# Side-chain changes in a minibinder against L-threonylcarbamoyladenylate synthase

The binder covers a surface of L-threonylcarbamoyladenylate synthase where helices and loops bring exposed nonpolar groups close to charged and polar side chains. The 85-residue minibinder meets this surface mainly through its first helix and the strand and loop that precede it. All structures and outcomes described here come from computation, and none from measurement.

Target sequence: MDIIKKAVSVLMHDGLVVYPTETVYGLGADAFSEEAIRKVYEAKKRPIAMPVSIAVSDRDMLGAVAHIEPWMDGFFEAFLPGPVTVVLPARNCVPEVLTGGTGRIGIRMPAHPFALQLITEFDGPITATSANLHGAKDPQTPDECTITHELLIDGGRLPGTPSTVVDLQKKEIIRSGADIEKVASFLRSL

Starting binder sequence: GPGTFTVEVSIRDPESGRRVDFSQDITLYPEDDEQVLSLHIRRAFRRFLEKLRERGADSPESVRRARELFAELYERMQEFSRRLQ

Backbone model:
């Protein structure tokens, strides 16, 4: 059984998968499983009140988890997939723990073939948080992913620049990271 | 207001003779659209298929029957969703 099929089986059983992206290694769990999500928080030592982003594989999955306005399509065409996390109003299917009770969810569409294949074959959103203890250095290599997990998809050394986080509805950059100049330019043009 | 839609299926696999039962409650909201309903039913379908595989009850006939049952369930979910208004 290939590594992606093994990873999908892990996700189906509420397990944790470390997966590569075009930024850093992420820690993935079924975003609709409260049990799996609790394992993410426990593994990371992350306060339960702090939100965790999710990863999606395509625009249809994006629209199923977030409220989208027509003007946002230009942003999605320019930046997704890519090293950008968009914060949007969450749809009701998104567990509240992932939003930190705010009703807003960070969404990533990673531009990495293994991440996209994993999410596509799982056919559902997964958590998108760095595969490290909360507050620790972001992991760039498999050896740096010491956090609890059932399976690791080895993508080699990753760039290490974190995603840029944008609250798209507020047109506000929350965190500067990859593609920051392009994102800032796009927001000014609105 | 929100309502609970129950996915409930049972298949007897002709090759193994095993019966596999599955039940999952899904909370649906009046504002849920086809994208959300589709996501829910696909997730439930994949979990049922995994249960069939784990039980050695995933013959081609059982998988085909599961697809038919989940197509019928999707139609019922759509009707249920319309009535949440």
């Amino acid at each position: 059984m290939d590594i992606i099929k093994k990873a999908v089986s892990v996700l189906m059983h509420d397990g944790l998968v470390v997966y590569p992206t075009e930024t850093v290694y992420g820690l993935g769990a079924d975003a609709f499983s409260e049990e799996a999500i609790r394992k993410v928080y426990e593994a990371k030592k992350r306060p339960i009140a702090m939100p965790v982003s999710i990863a999606v594989s395509d625009r249809d999955m994006l629209g199923a988890v977030a409220h989208i306005e027509p003007w946002m399509d230009g942003f999605f065409e320019a930046f997704l997939p890519g090293p950008v996390t968009v914060v949007l109003p969450a749809r009701n299917c998104v567990p509240e723990v992932l939003t930190g009770g705010t009703g807003r969810i960070g969404i990533r569409m990673p531009a990495h073939p293994f991440a996209l294949q994993l999410i596509t074959e799982f056919d559902g959103p997964i958590t998108a948080t760095s595969a490290n203890l909360h507050g620790a250095k972001d992991p760039q290599t498999p050896d740096e992913c010491t956090i609890t997990h059932e399976l690791l998809i080895d993508g080699g050394r990753l760039p290490g620049t974190p995603s840029t986080v944008v609250d798209l509805q507020k047109k506000e950059i929350i965190r500067s990271g990859a593609d920051i100049e392009k994102v800032a330019s796009f927001l000014r043009s609105l | 207001g929100p309502g609970t839609f129950t996915v409930e299926v049972s298949i007897r696999d002709p090759e193994s003779g095993r019966r596999v039962d599955f039940s999952q409650d899904i909370t649906l909201y009046p504002e849920d659209d086809e994208q959300v309903l589709s996501l829910h039913i696909r997730r439930a379908f994949r979990r049922f298929l995994e249960k069939l595989r784990e039980r050695g009850a995933d013959s081609p006939e059982s998988v085909r029957r599961a697809r038919e049952l989940f197509a019928e369930l999707y139609e019922r979910m759509q009707e249920f969703s319309r009535r949440l208004q």

Each mutant is built from, and compared with, the incumbent, meaning the best design up to that point. Target residues are labelled as such, and all others belong to the binder.

## The loop and the interface helix

D33Q/Q35Y alters a loop aspartate that forms a salt bridge with target R91, and a helix glutamine that lies against target G63 and A64 while hydrogen bonding to the backbone of target D60. The pair is predicted to impair binding severely. No reliable bound structure emerges. Loss of the charge pair and crowding by the tyrosine ring are both plausible causes, which this mutant cannot separate.

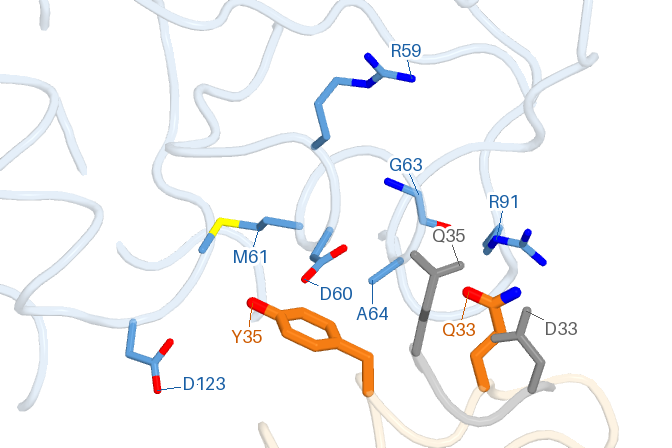
D33Q/Q35Y near target D60, G63, A64 and R91, with old side chains in gray, new ones in orange and target residues in blue. Each close-up shows one of several predicted models, with close polar atoms joined by dashes; some don't hold up in repeat predictions, and the text doesn't count them.

E31D/R43P shortens the loop glutamate that hydrogen bonds to target N92 and replaces the helix arginine that pairs with target D30 and rests on target F32. This combination is predicted to be highly damaging, and the binder's placement becomes uncertain. Proline lacks the backbone amide hydrogen that a helix needs, making it the likelier culprit, although the shorter reach of D31 may contribute.

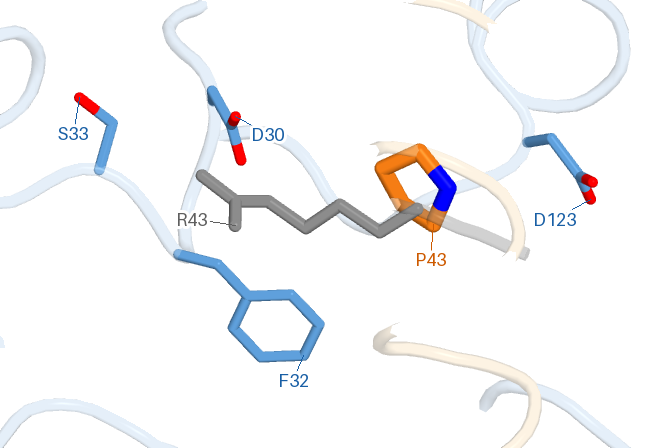
R43P beside target D30, F32, S33 and D123.

Farther along the helix, R46V/E54H replaces R46, which lies across target M12, F122 and D123 and hydrogen bonds to the backbone of target E121 and F122, along with E54, which hydrogen bonds to target H13. Predicted binding is greatly impaired, with no dependable model of the complex. Valine cannot reproduce arginine's polar contacts and is a poor helix former, but the histidine may share the blame.

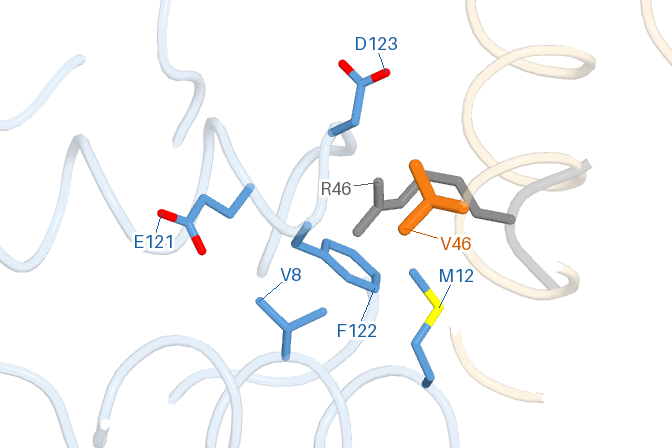
R46V with target M12, E121, F122 and D123.

## The nonpolar center and its charged neighbors

L39Q puts an amide in place of the leucine that sits against target F32. The change is predicted to be very damaging, and the glutamine's contacts cannot be established. A polar group here would probably give up hydrogen bonds to water and gain little from the aromatic ring in return.

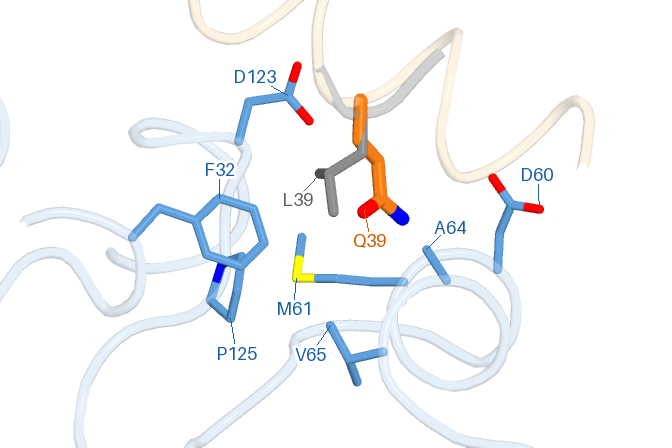
L39Q overlaid on the incumbent's pose, near target F32, M61, A64 and V65.

L39I offers target F32 an isomer of the leucine it normally touches. This too is predicted to impair binding sharply, leaving no trustworthy pose. Hydrophobicity alone therefore seems insufficient. Isoleucine branches at the beta carbon, next to the backbone, and may be unable to place its bulk where leucine does.

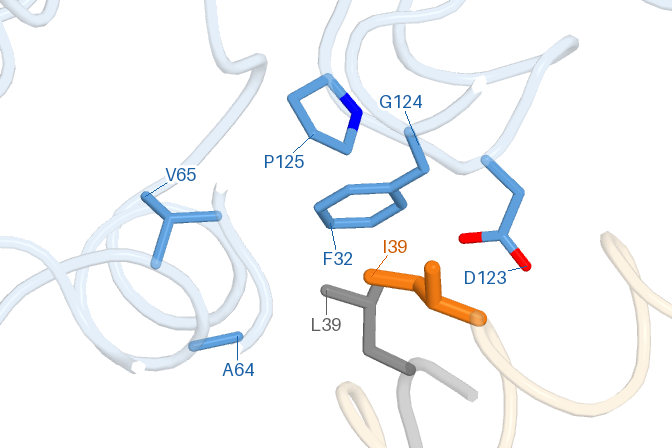
L39I among target F32, A64, V65 and P125.

Y29Q/R43E removes the strand tyrosine that leans on target N92 and reverses the charge of the arginine contacting target D30 and F32. Heavy damage to binding is predicted, and the bound arrangement is unresolved. Repulsion between E43 and target D30 is a reasonable explanation, though the cost of losing the tyrosine is not isolated.

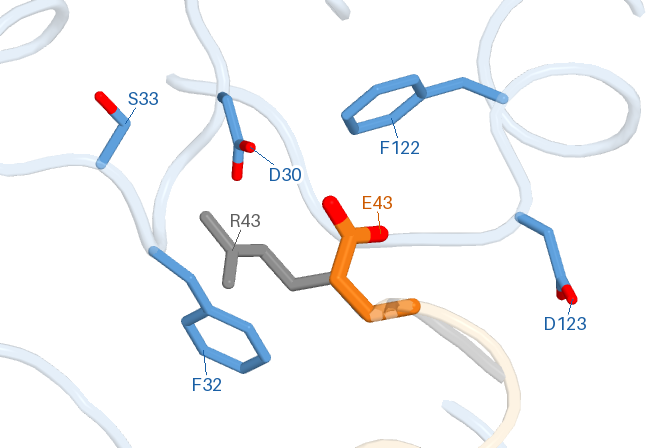
R43E superimposed on the incumbent's pose, with target D30, F32 and D123.

D33R reverses the charge of the loop residue that pairs with target R91. On its own, the change is predicted to impair binding strongly. No reliable complex is available to inspect, but an attraction has presumably become a repulsion between arginines.

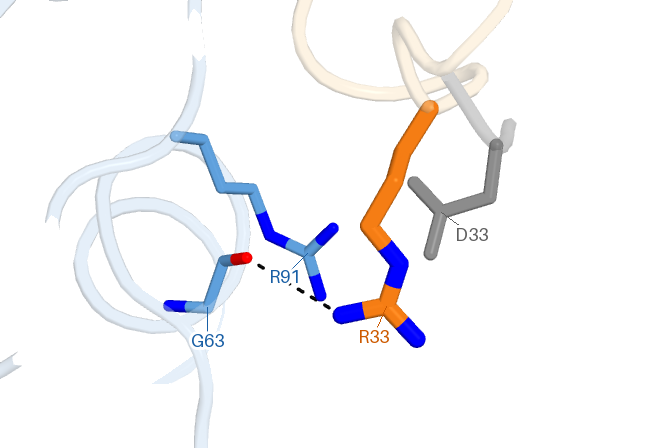
D33R near target R91 and G63.

R46D substitutes a short acid for the arginine that spans target M12 and the target segment from E121 to D123. The mutant is predicted to bind far more weakly and has no well-defined pose. Aspartate cannot donate arginine's hydrogen bonds, and its charge probably suits this acidic neighborhood poorly.

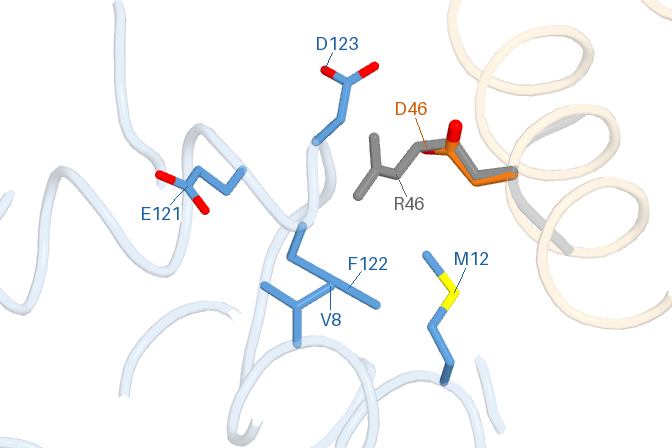
R46D placed on the incumbent's pose, beside target M12, E121, F122 and D123.

L39Y exchanges the leucine against target F32 for an aromatic residue. The exchange is predicted to be severely damaging, and the ring's position is undetermined. Tyrosine may simply be too large. Together with glutamine and isoleucine, it suggests a site that selects for shape as well as nonpolar character.

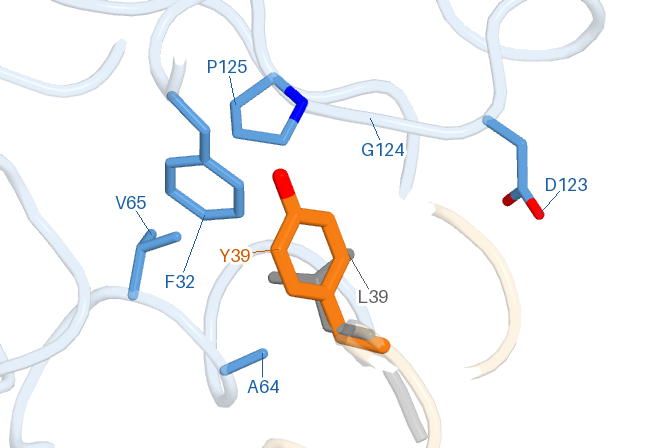
L39Y overlaid on the incumbent's pose, among target F32, A64, V65 and P125.

## The junction of loop and helix

D33P replaces the acidic partner of target R91 with a rigid, uncharged residue. It is predicted to impair binding substantially. Here the complex can be inspected: P33 still touches target R91, but the salt bridge is gone, as are the hydrogen bond from E31 to target N92 and the packing of R46 against target D123. Every replacement tried at position 33 removes the negative charge, which is the simplest shared explanation. Proline may also reshape the loop.

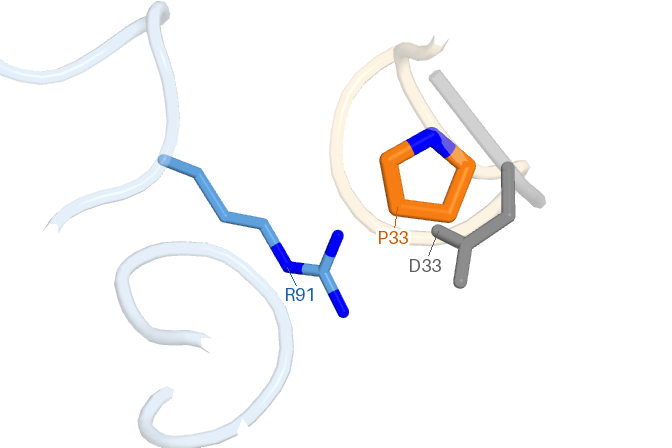
D33P next to target R91.

Q35L, still made in the starting design, changes the glutamine that covers target G63 and A64 and hydrogen bonds to the backbone of target D60. The change is predicted to improve binding greatly, and this mutant becomes the incumbent. Leucine gives up the hydrogen bond and lies against target D60, G63 and A64. Small glycine and alanine residues leave the face of a helix accessible, and covering it with hydrocarbon appears to be worth more than a hydrogen bond that water can also supply.

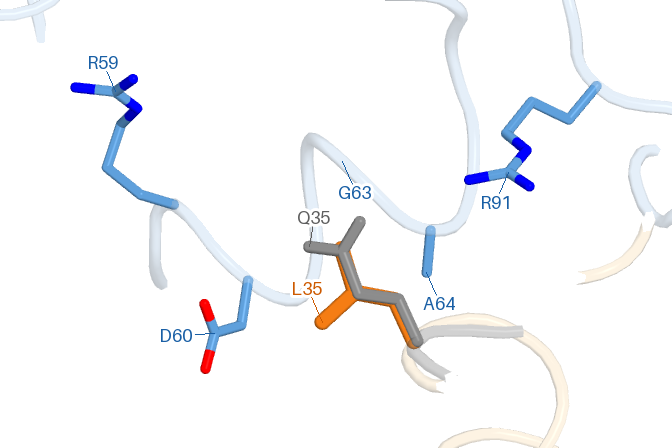
Q35L facing target D60, G63 and A64.

## The ends of the interface

In the new incumbent, R46 touches target M12 and forms a salt bridge with target D123. R46Q makes this side chain shorter and neutral. The change is predicted to be highly damaging, and no credible pose results. Glutamine may retain enough bulk to constrain the helix's approach while lacking the charge that compensates for arginine's bulk.

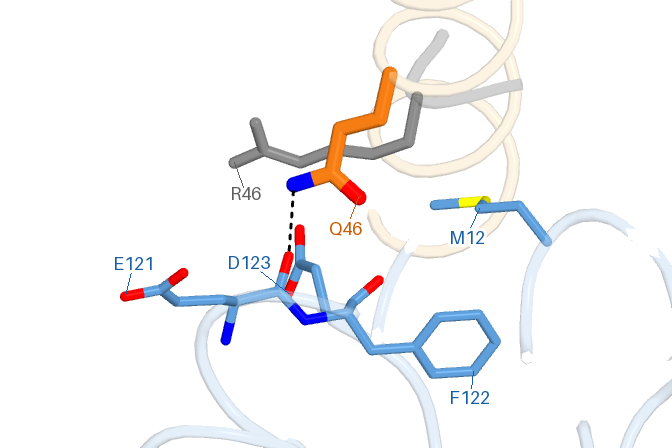
R46Q with target M12, E121, F122 and D123.

At the opposite end, Y29F/E31V takes the hydroxyl from the tyrosine resting on target N92 and removes the glutamate hydrogen bonded to that same residue. A large impairment of binding is predicted, with the new contacts unresolved. Because phenylalanine keeps the ring, the lost glutamate hydrogen bond is the more obvious suspect, but neither change is tested alone.

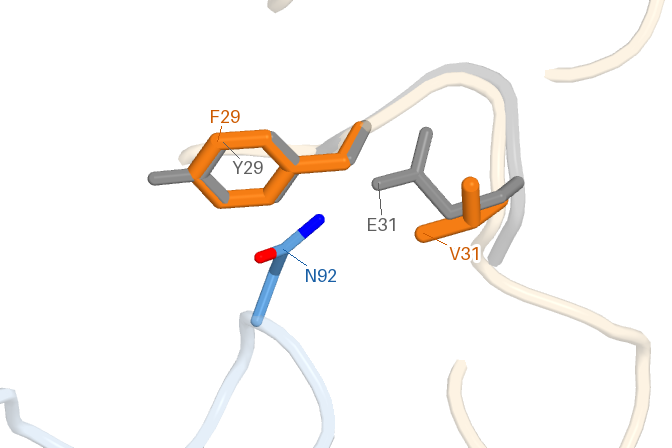
Y29F/E31V superimposed on the incumbent's pose, beside target N92.

H40V/R46G changes a histidine that only grazes target C93 and removes the side chain that contacts target M12 and D123. The pair is predicted to be advantageous, and both changes join L35 in the incumbent. V40 makes only marginal contact with target F32, as does G46 with target M12. The gains appear elsewhere: R43 reaches target F122, E50 settles against target S9, and R53 hydrogen bonds to that serine.

Removing the side chain at position 46 may let the helix settle in a way that valine, aspartate and glutamine do not allow. However, glycine usually destabilizes helices, and V40 could instead be offsetting a cost, so neither change can take the credit alone.

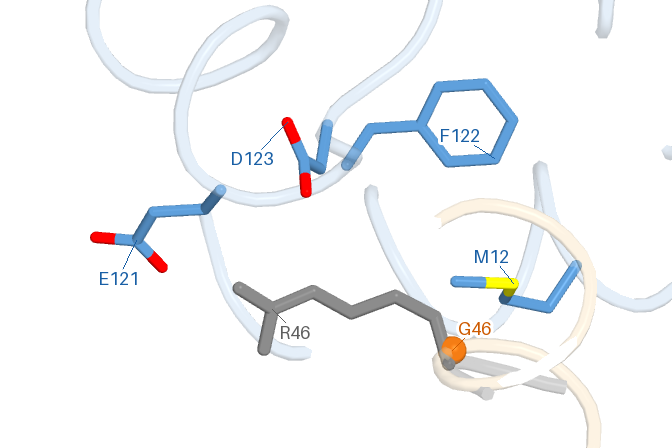
R46G opposite target M12, E121, F122 and D123.

## The inner face of the helix

L35V shortens the leucine lying on target D60, G63 and A64. It is predicted to impair binding severely, and the binder can no longer be placed reliably. Valine probably falls short of the target helix, and its beta branching is less favorable within the binder's own helix.

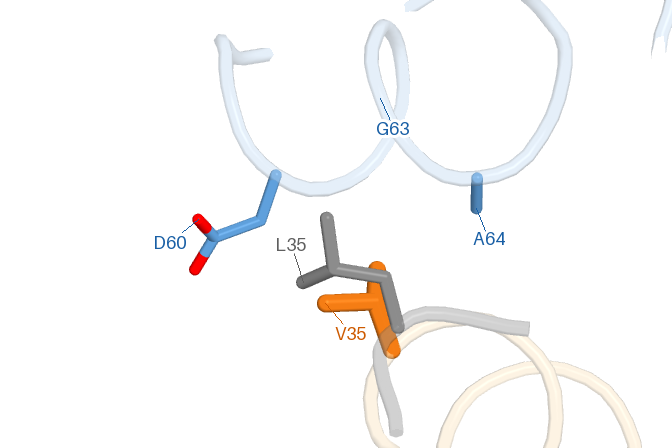
L35V facing target D60, G63 and A64.

L35F presents an aromatic ring where leucine meets those same target residues. This is also predicted to be very damaging, with no dependable structure. The patch seems to favor an intermediate size, an inference consistent with the earlier mutant that contains Q35Y.

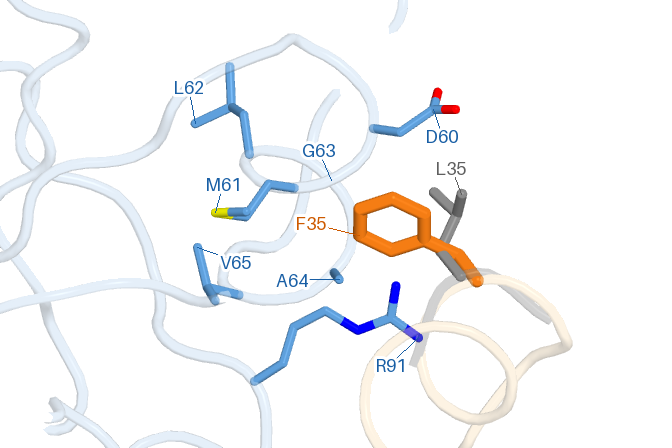
L35F placed on the incumbent's pose, near target D60, G63, A64 and R91.

R43H replaces the arginine that forms a salt bridge with target D30 and touches target F32 and F122. Binding is predicted to improve, and the change is carried forward. Histidine hydrogen bonds to target D30 and packs against both it and target F32, while L39 gains contact with target M61. A salt bridge thus appears unnecessary here. The compact ring may satisfy the aspartate while permitting a snugger fit, using a side-chain hydrogen-bond donor that proline and glutamate lack.

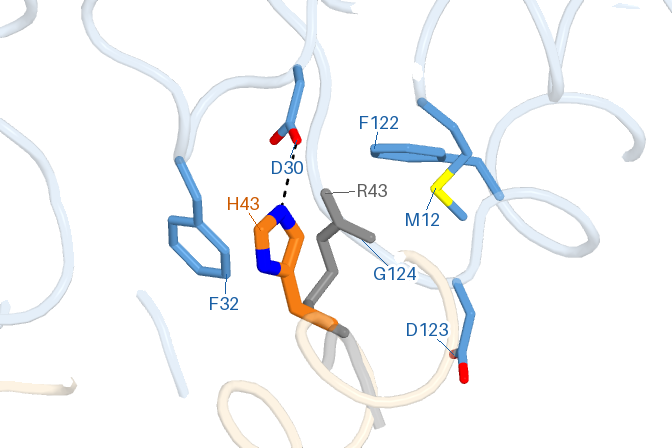
R43H with target D30, F32 and F122.

L39N introduces a small amide where leucine now contacts target F32, M61 and A64. The change is predicted to be strongly damaging and yields no reliable complex. Asparagine branches at the same carbon as leucine, so the result suggests that a similar outline is inadequate without nonpolar character.

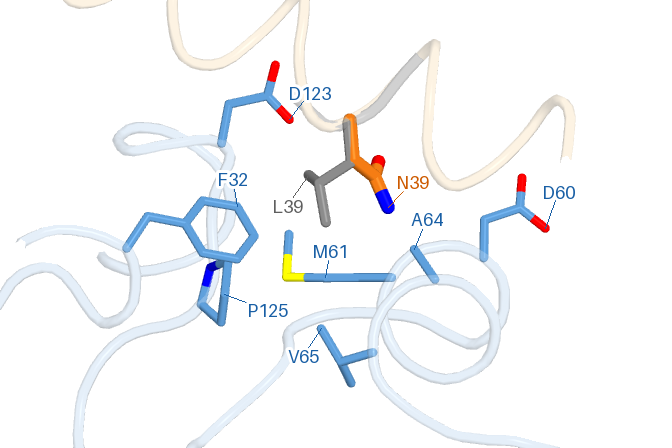
L39N overlaid on the incumbent's pose, among target F32, M61, A64 and V65.

## The interface as a whole

The best design carries Q35L/H40V/R43H/R46G. It is predicted to bind far better than the starting design, and its interface is modelled with confidence.

Final binder sequence: GPGTFTVEVSIRDPESGRRVDFSQDITLYPEDDELVLSLVIRHAFGRFLEKLRERGADSPESVRRARELFAELYERMQEFSRRLQ

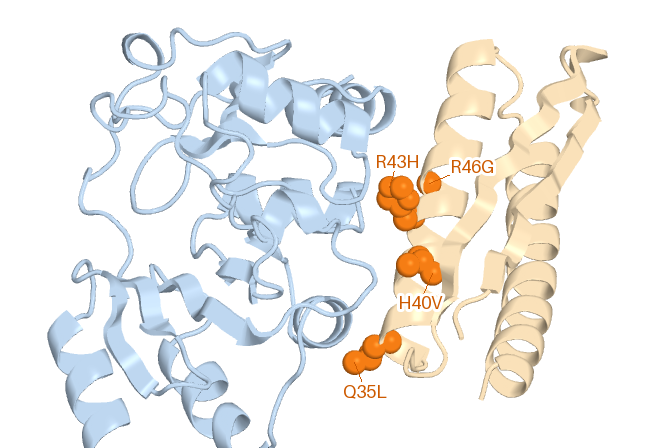
The final complex, with the target in pale blue, the binder in pale orange and side chains that differ from the start as orange spheres.

The predictions favor a helix with a closely fitted nonpolar center: leucine at position 35 over target D60, G63 and A64, and leucine at position 39 against target F32, M61 and A64. Polar, beta-branched and aromatic alternatives all fare much worse at both sites. Next to this center, position 43 is best served by a side chain that can hydrogen bond to target D30 while lying on target F32, with histidine preferred to arginine. Proline and glutamate appear unsuitable there, although each is tested only with another change.

In the loop, the predictions favor an acid at position 33 opposite target R91, and disfavor removing or reversing its charge. They also support keeping Y29 and E31 together at target N92. At the other end, small residues at positions 40 and 46 are favored as the V40 and G46 pair, whereas aspartate or glutamine alone at 46 is best avoided.

The final model surrounds these positions with polar contacts: R42 with target D123, R47 with target D14 and D30, and E50, R53 and E54 around target S9 and H13. Their individual contributions are untested. Overall, the predictions favor leucine-shaped packing at the center, bordered by side chains that complement the target's charges and hydrogen-bonding groups.